The target is the head-to-tail stopper from Micrococcales.

Target sequence: MSDELADFYVHTVTVETHQGTNGYGADVLEAPHILTPPDTGCFVERKRRLVRDKAGEQVVSETTVYTYRDAEPLFTVDSVVTIDGVASRVLTVAVSDSGGLELPDHIAVYLT

Starting binder sequence: SKKRKLKKFQKLQEAIENGEDLDDIEDDPDVDLFIEIFKRFKREAAAEGGDPNSPGSRLFRKLYRLLRRIIERLQAALA

Modelled complex:
């Protein structure tokens, strides 16, 4: 069964996956990956949400990107996601994976 | 749990059928995505003048059919 949510992923984002920092404290980012309809789209929600970061601190997310489950490796913490020319950073990712049985698999990427 | 998720999806289905405000649905990552997509395509369908064949109306109905299938799957899994 193909991704049942694919038709609803009508938005485009670009992600530069965060690989770490170099010895000078600068971010090391992969080349941009484009997620775009029809095959690799996403759904962008502009809504303030209270989420927990990696350290367990409550932070406010301003934007959520919903996309297909297999995209999870692209969205490491501090990855840079650009939407309509505006860059934000990944705070955390929630995975909705039902083992492929009951619910369509997806991720929710919470951005600054 | 599957039973809790079933109740949330059933509540969403009922809200859609009755034209209720979707903002009253309890947060859940699986359900939040559906709620936001329904809200988006409802707004688009209204902007298109309520034409049942408009793109927003067609996507709204397609998502509703998927919602029904999800509920059926959860019911079967709990039987």
């Amino acid at each position: 069964m193909s991704d049942e949510l694919a038709d609803f992923y009508v938005h485009t984002v670009t992600v530069e996956t965060h690989q770490g920092t170099n010895g000078y404290g600068a971010d090391v980012l992969e080349a941009p990956h484009i997620l775009t309809p029809p095959d690799t789209g996403c759904f962008v929600e502009r809504k303030r949400r209270l989420v927990r970061d990696k350290a367990g601190e409550q932070v406010v997310s301003e934007t959520t990107v919903y996309t297909y489950r297999d995209a999870e490796p692209l969205f490491t913490v501090d990855s840079v996601v650009t939407i309509d020319g505006v860059a934000s950073r990944v705070l955390t990712v929630a995975v909705s994976d039902s083992g492929g049985l009951e619910l369509p698999d997806h991720i929710a990427v919470y951005l600054t | 749990s599957k039973k809790r998720k079933l109740k949330k999806f059933q509540k969403l289905q009922e809200a859609i059928e009755n034209g209720e405000d979707l903002d009253d649905i309890e947060d859940d990552p699986d359900v939040d995505l559906f709620i936001e997509i329904f809200k988006r395509f409802k707004r688009e369908a209204a902007a298109e003048g309520g034409d049942p064949n408009s793109p927003g109306s067609r996507l709204f109905r397609k998502l509703y059919r998927l919602l029904r299938r999800i509920i059926e799957r959860l019911q079967a899994a709990l039987a």

Every structure here, and every gain, loss or neutral effect, is a computational estimate rather than a measurement.

The first step is D30G, at a binder loop aspartate that hydrogen-bonds to the target's Ser96 and touches its Leu103. The edit is predicted to be tolerated, and the parent sequence stays. Glycine only grazes the target's Ser96 and His106, while binder Arg73 gains a hydrogen bond to the backbone of target Leu101.

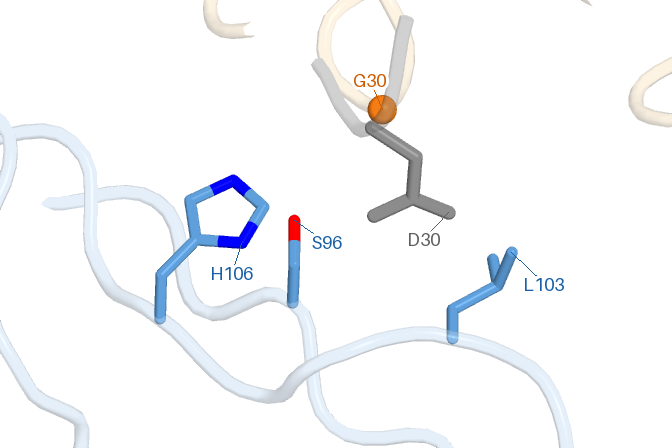
D30G near the target's Ser96, Leu103 and His106, with the old side chain gray, the new one orange and target residues blue. Here and below, any dashes link polar atoms that lie close in one sampled model; a bond that most other predictions lack is treated as absent in the text.

D30A replaces the same aspartate, the partner of target Ser96 and Leu103. Predicted binding is unchanged, and the edit is not kept. Alanine makes only marginal contact, so both substitutions suggest that the aspartate's hydrogen bond contributes little.

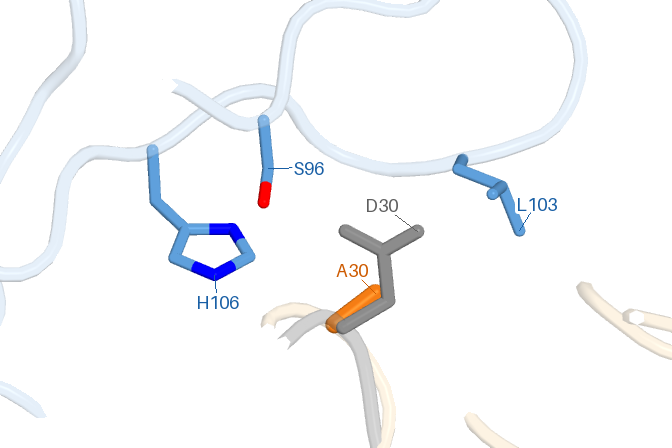
D30A with the target's Ser96, Leu103 and His106.

L74R changes a leucine in the binder's third helix that rests against target Glu102. Predicted affinity is lower, so leucine stays. Arginine forms a salt bridge with Glu102, but binder Arg73 and Ala77 lose their packing against that residue. The new charge pair apparently cannot repay the disturbed fit.

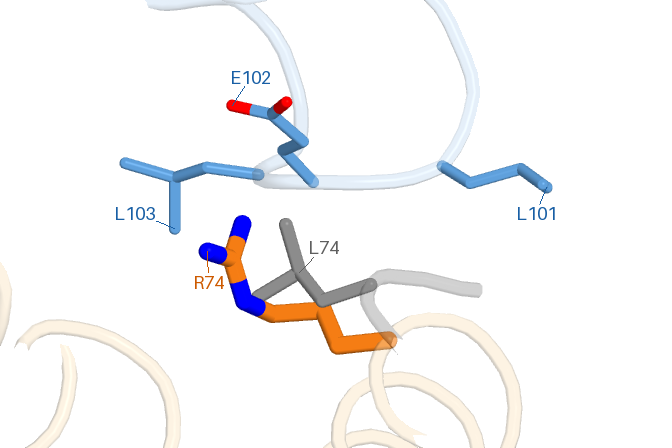
L74R with the target's Leu101, Glu102 and Leu103.

L33K alters a second-helix leucine nestled among the target's Leu5, Phe43, Tyr66 and His106. The variant is far inferior by the score and is dropped. No reliable binding arrangement emerges, probably because this largely nonpolar pocket cannot compensate a charge for the water it would shed.

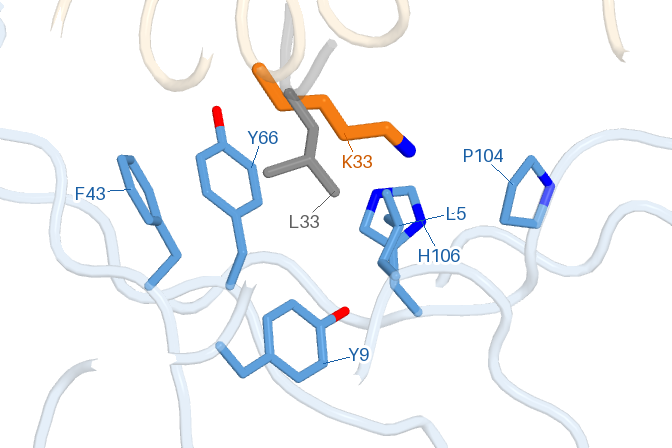
L33K with the target's Leu5, Tyr9, Phe43, Tyr66, Pro104 and His106.

Further along that helix, R40Y replaces an arginine that hydrogen-bonds to target His11 and lies against target Phe43. It outperforms the parent by a wide margin in silico and becomes the new parent sequence. Tyrosine keeps a hydrogen bond to His11 while packing against the target's Val10, His11 and Phe43. Its ring likely covers this patch better than a flexible, charged chain.

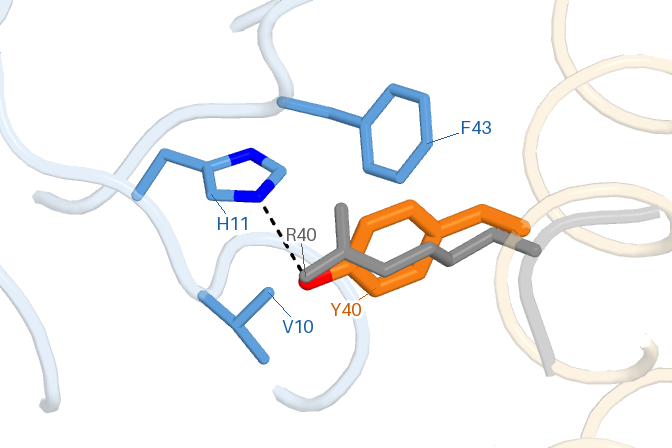
R40Y with the target's Val10, His11 and Phe43.

The next step is F9Y+R73K. Binder Phe9, in the first helix, touches target Leu103, while binder Arg73 pairs with target Glu4 and both touches target Glu102 and hydrogen-bonds to its backbone. Predicted binding is reduced, and neither edit is kept. Tyr9 has no lasting target contact; Lys73 keeps the backbone bond and reaches Leu103 but loses Glu4. Binder Lys2 also loses its salt bridge to Glu102. Either edit could be responsible.

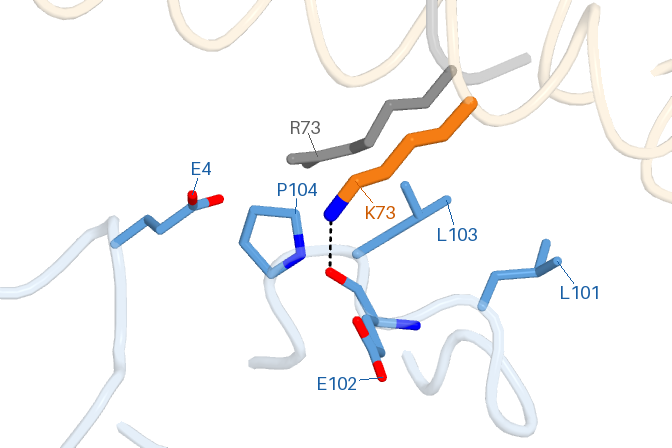
R73K with the target's Glu4 and Leu101 to Pro104.

D27E+I37L combines a binder loop aspartate that has no persistent target contact with a second-helix isoleucine touching the target's Phe8 and Phe43. The pair is predicted to be advantageous and joins the parent sequence. Glu27 forms salt bridges with the target's Lys47 and Arg49, and Leu37 keeps both aromatic partners. Glutamate's extra reach is a plausible explanation, although leucine's shape may also help.

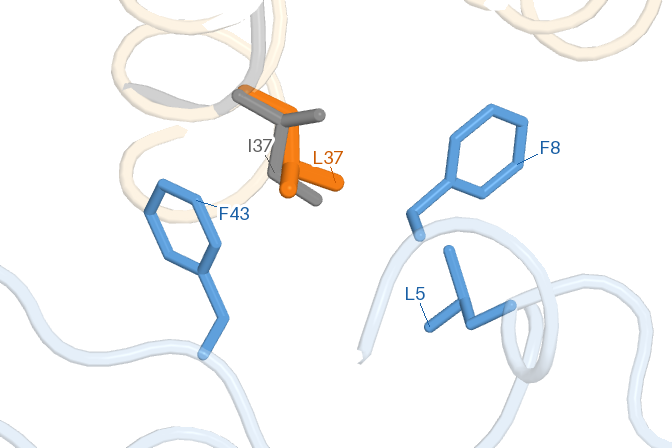
I37L with the target's Leu5, Phe8 and Phe43.

In P29E+L37M, the binder's loop proline only brushes target His106, and its leucine lies against target Phe8 and Phe43. The variant is level by the score, so the parent stands. Glu29 finds no regular partner. Met37 adds target Tyr9 to the leucine's contacts, but packing is lost elsewhere, including that of binder Tyr40 with target Val10. Gains and losses may cancel.

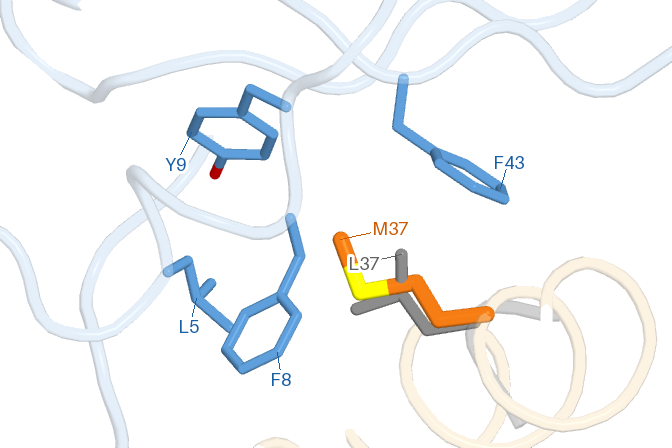
L37M with the target's Leu5, Phe8, Tyr9 and Phe43.

Y40P replaces the binder tyrosine that covers the target's Val10, His11 and Phe43 and hydrogen-bonds to His11. This underperforms in silico, and tyrosine is retained. Proline touches only Phe43, while binder Phe41 and Leu59 lose contact with target Val10 and Phe8, respectively. Losing the ring and its hydrogen bond is the likely cost, and proline may also strain the helix.

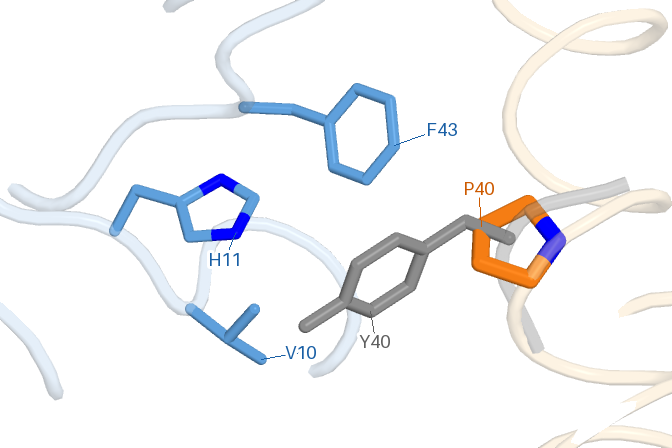
Y40P with the target's Val10, His11 and Phe43.

D30A+F34Y edits the binder's loop aspartate, now barely in reach of target Ser96, and a second-helix phenylalanine touching target Leu5 and Pro104. Predicted affinity is higher, and both edits are carried forward. Ala30 makes no steady contact, and Tyr34 retains only Leu5. Elsewhere, binder Leu33 gains contact with Leu5, binder Ile70 with target Leu103, and binder Glu36 forms a salt bridge with target Arg49. D30A was neutral on an earlier parent, which hints at F34Y or the combination, but the tyrosine's own contacts do not explain the gain.

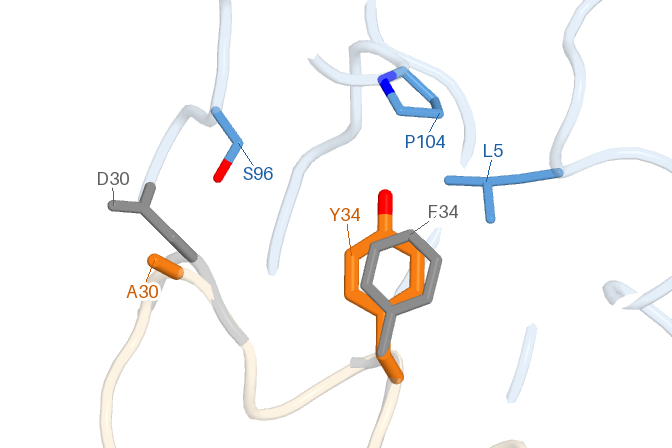
F34Y and D30A with the target's Leu5, Ser96 and Pro104.

P29L+L74D changes the binder proline that skims target Ser96 and the leucine beside target Glu102. The pair is predicted to be severely damaging and is discarded. The complex cannot be modelled with confidence. Aspartate next to Glu102 would bring like charges together, though a change in the loop's shape could also contribute.

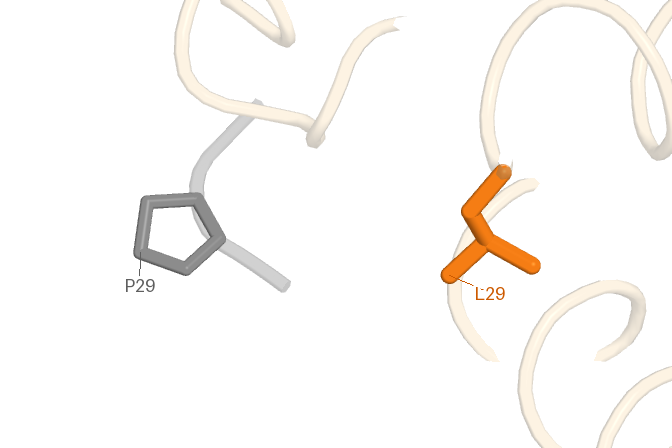
P29L, with the variant overlaid on the parent's pose and no target residue near enough to draw.

L33F+L66M replaces two binder leucines: Leu33 touches the target's Leu5, Tyr66 and His106, and third-helix Leu66 touches its Glu4 and Pro104. Predicted binding is essentially unchanged, leaving the parent in place. Phe33 adds target Phe43, and Met66 trades Pro104 for target Leu5 and Phe8. Binder Glu27 and Glu36 lose their salt bridges to target Arg49, which may offset the extra packing.

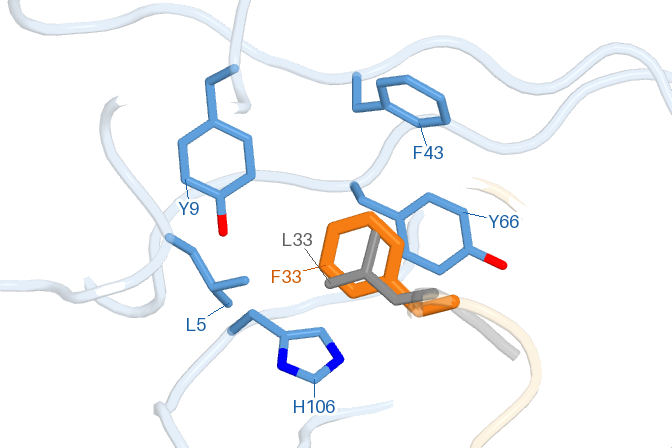
L33F with the target's Leu5, Tyr9, Phe43, Tyr66 and His106.

L59W+K62Y involves two third-helix binder residues that touch target Phe8, with Lys62 also forming a salt bridge to target Asp7. The result is inferior by the score and is not adopted. Both new rings contact Asp7 and Phe8, and Tyr62 hydrogen-bonds to Asp7, but the charge pair is gone. Binder Tyr40 also loses its hydrogen bond to target His11, suggesting that the added bulk shifts the fit.

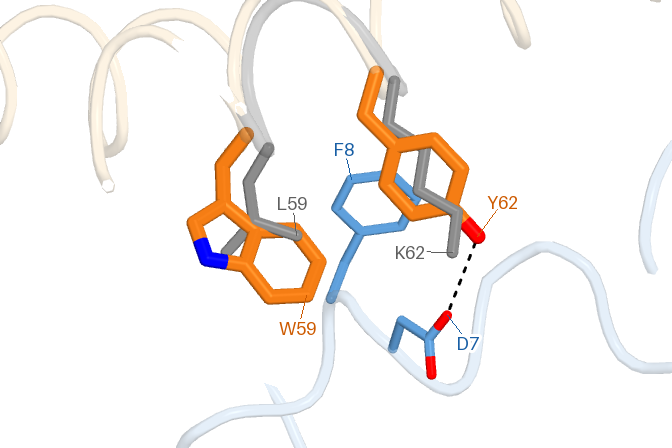
K62Y and L59W with the target's Asp7 and Phe8.

In R69H+I70Y, the binder's arginine pairs with target Glu4, and its isoleucine sits against target Leu103 and Pro104. Predicted affinity falls, so the parent is retained. His69 has no stable target contact, while Tyr70 keeps the isoleucine's partners and hydrogen-bonds to Glu4. That bond may be a poor substitute for the salt bridge, though the two edits cannot be separated.

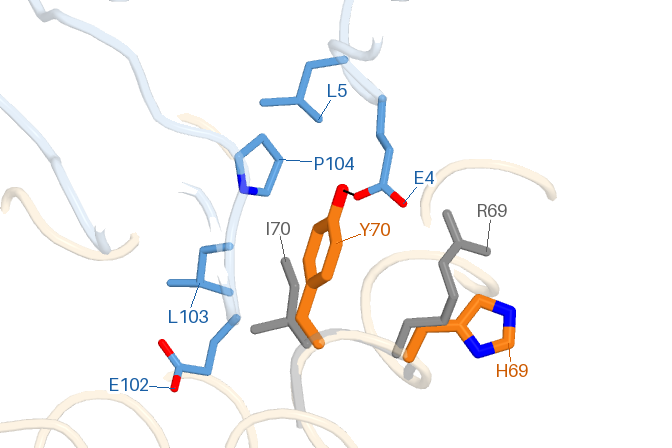
I70Y and R69H with the target's Glu4, Leu5, Glu102, Leu103 and Pro104.

K62V+L66G replaces the binder lysine that engages target Asp7 and Phe8 and the leucine against target Glu4 and Pro104. Predicted binding is sharply reduced, and both edits are dropped. Val62 keeps only Phe8, Gly66 has no consistent contact, and binder Tyr40 loses its hydrogen bond to target His11. A lost salt bridge, an empty space and glycine's tendency to weaken helices could all contribute.

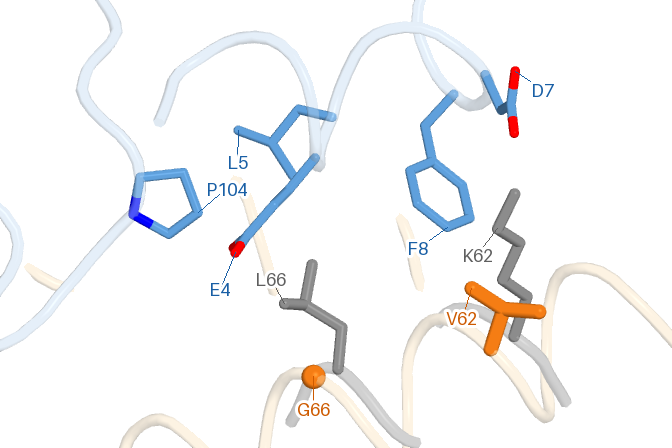
K62V and L66G with the target's Glu4, Leu5, Asp7, Phe8 and Pro104.

L66Y+L74R alters the binder leucine touching target Glu4 and Pro104 and the one touching target Glu102. The variant underperforms badly in silico and is set aside. The new tyrosine keeps its predecessor's partners and adds target Leu5, but Arg74 merely grazes target Leu103. Binder Ile70 loses Pro104, and binder Arg73 loses its salt bridge to Glu4. L74R was already unfavorable alone, and the ring may add crowding.

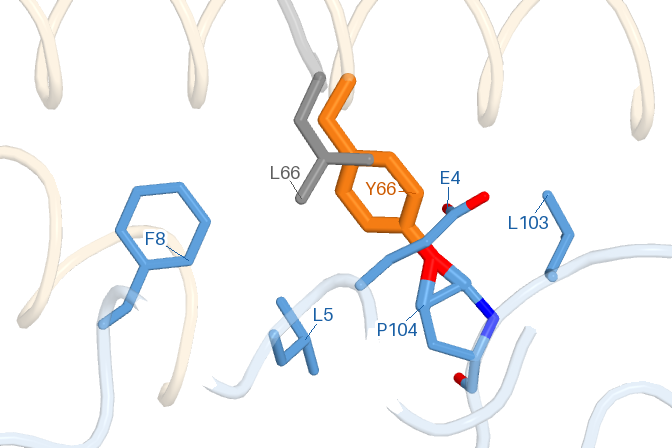
L66Y with the target's Glu4, Leu5, Phe8, Leu103 and Pro104.

K2L+L33M changes a first-helix binder lysine paired with target Glu102 and the leucine against the target's Leu5, Tyr66 and His106. The edits are predicted to be tolerated, without displacing the parent. Leu2 hardly reaches Glu102, while Met33 preserves the pocket contacts. The Lys2 salt bridge appears dispensable here, and methionine seems an adequate nonpolar filler.

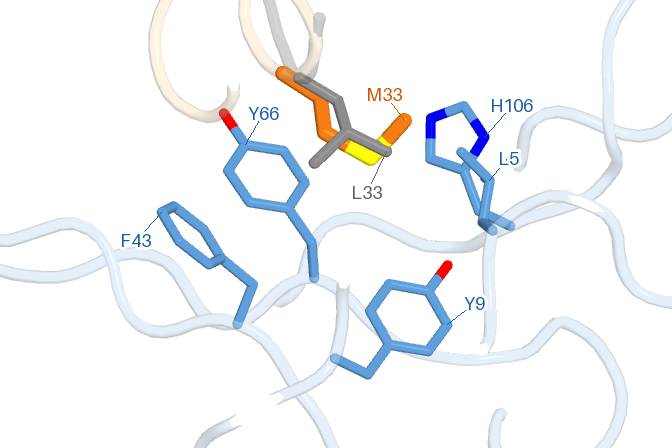
L33M with the target's Leu5, Tyr9, Phe43, Tyr66 and His106.

L66I swaps the binder leucine against target Glu4 and Pro104 for its isomer. Predicted affinity is lower, so leucine remains. Isoleucine keeps Glu4 but trades Pro104 for target Phe8, and binder Phe9 and Leu33 lose contact with target Leu103 and Leu5, respectively. Methionine made a similar trade in a tolerated pair, so isoleucine's branching near the backbone may matter more than losing Pro104.

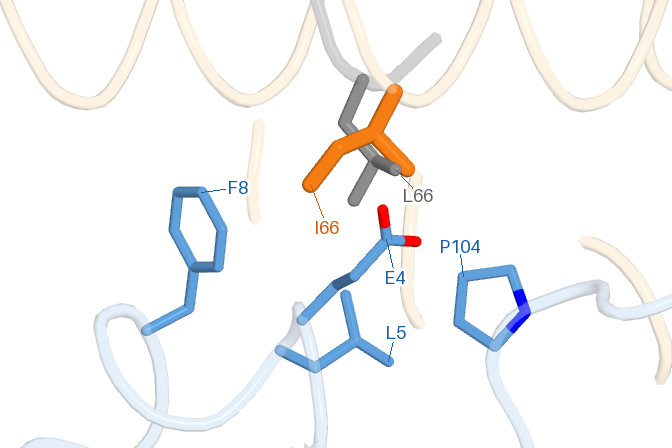
L66I with the target's Glu4, Leu5, Phe8 and Pro104.

The best design overall carries D27E+D30A+F34Y+I37L+R40Y. It is far superior to the starting binder by the score, and its interface is predicted with confidence.

Final binder sequence: SKKRKLKKFQKLQEAIENGEDLDDIEEDPAVDLYIELFKYFKREAAAEGGDPNSPGSRLFRKLYRLLRRIIERLQAALA

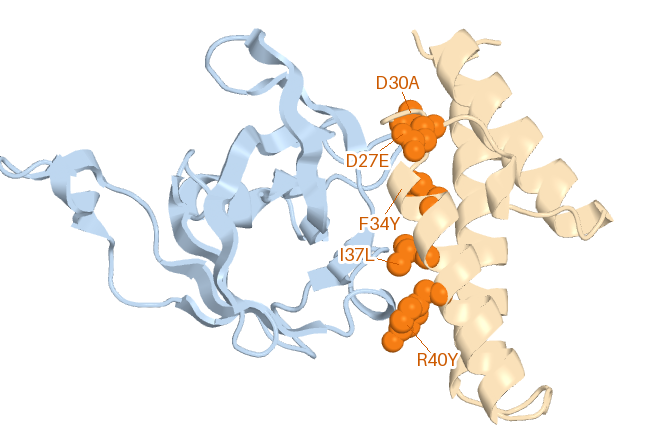
The final complex, with the target pale blue, the binder pale orange and side chains that differ from the start as orange spheres.

For this target, the predictions favor a nonpolar center supplied by the binder's second and third helices. Binder position 33 suits leucine, with methionine or phenylalanine tolerated in paired edits, in the pocket formed by target Leu5, Tyr66 and His106. Binder Leu37, Phe41, Leu59 and Leu63 surround target Phe8, and binder Tyr34 rests on Leu5. The clearest single gain is tyrosine at binder position 40, which combines broad packing with a hydrogen bond to target His11. Binder position 66 favors leucine or possibly methionine, next to Ile70 over the target's Leu103 and Pro104.

Around that center, the favored designs match the target's charges: binder Glu27, Asp32 and Glu36 face the basic patch of target Lys47 and Arg49, binder Lys62 meets target Asp7, and binder Arg69 and Arg73 meet target Glu4. Binder position 30 needs no polar side chain.

The predictions argue against lysine at binder position 33, proline at 40, isoleucine at 66 and arginine at 74, even where that arginine adds a salt bridge. On the weaker evidence of paired edits, they also discourage aspartate at 74, glycine or tyrosine at 66, added bulk at 59 and 62, and giving up the salt bridges to target Glu4 and Asp7.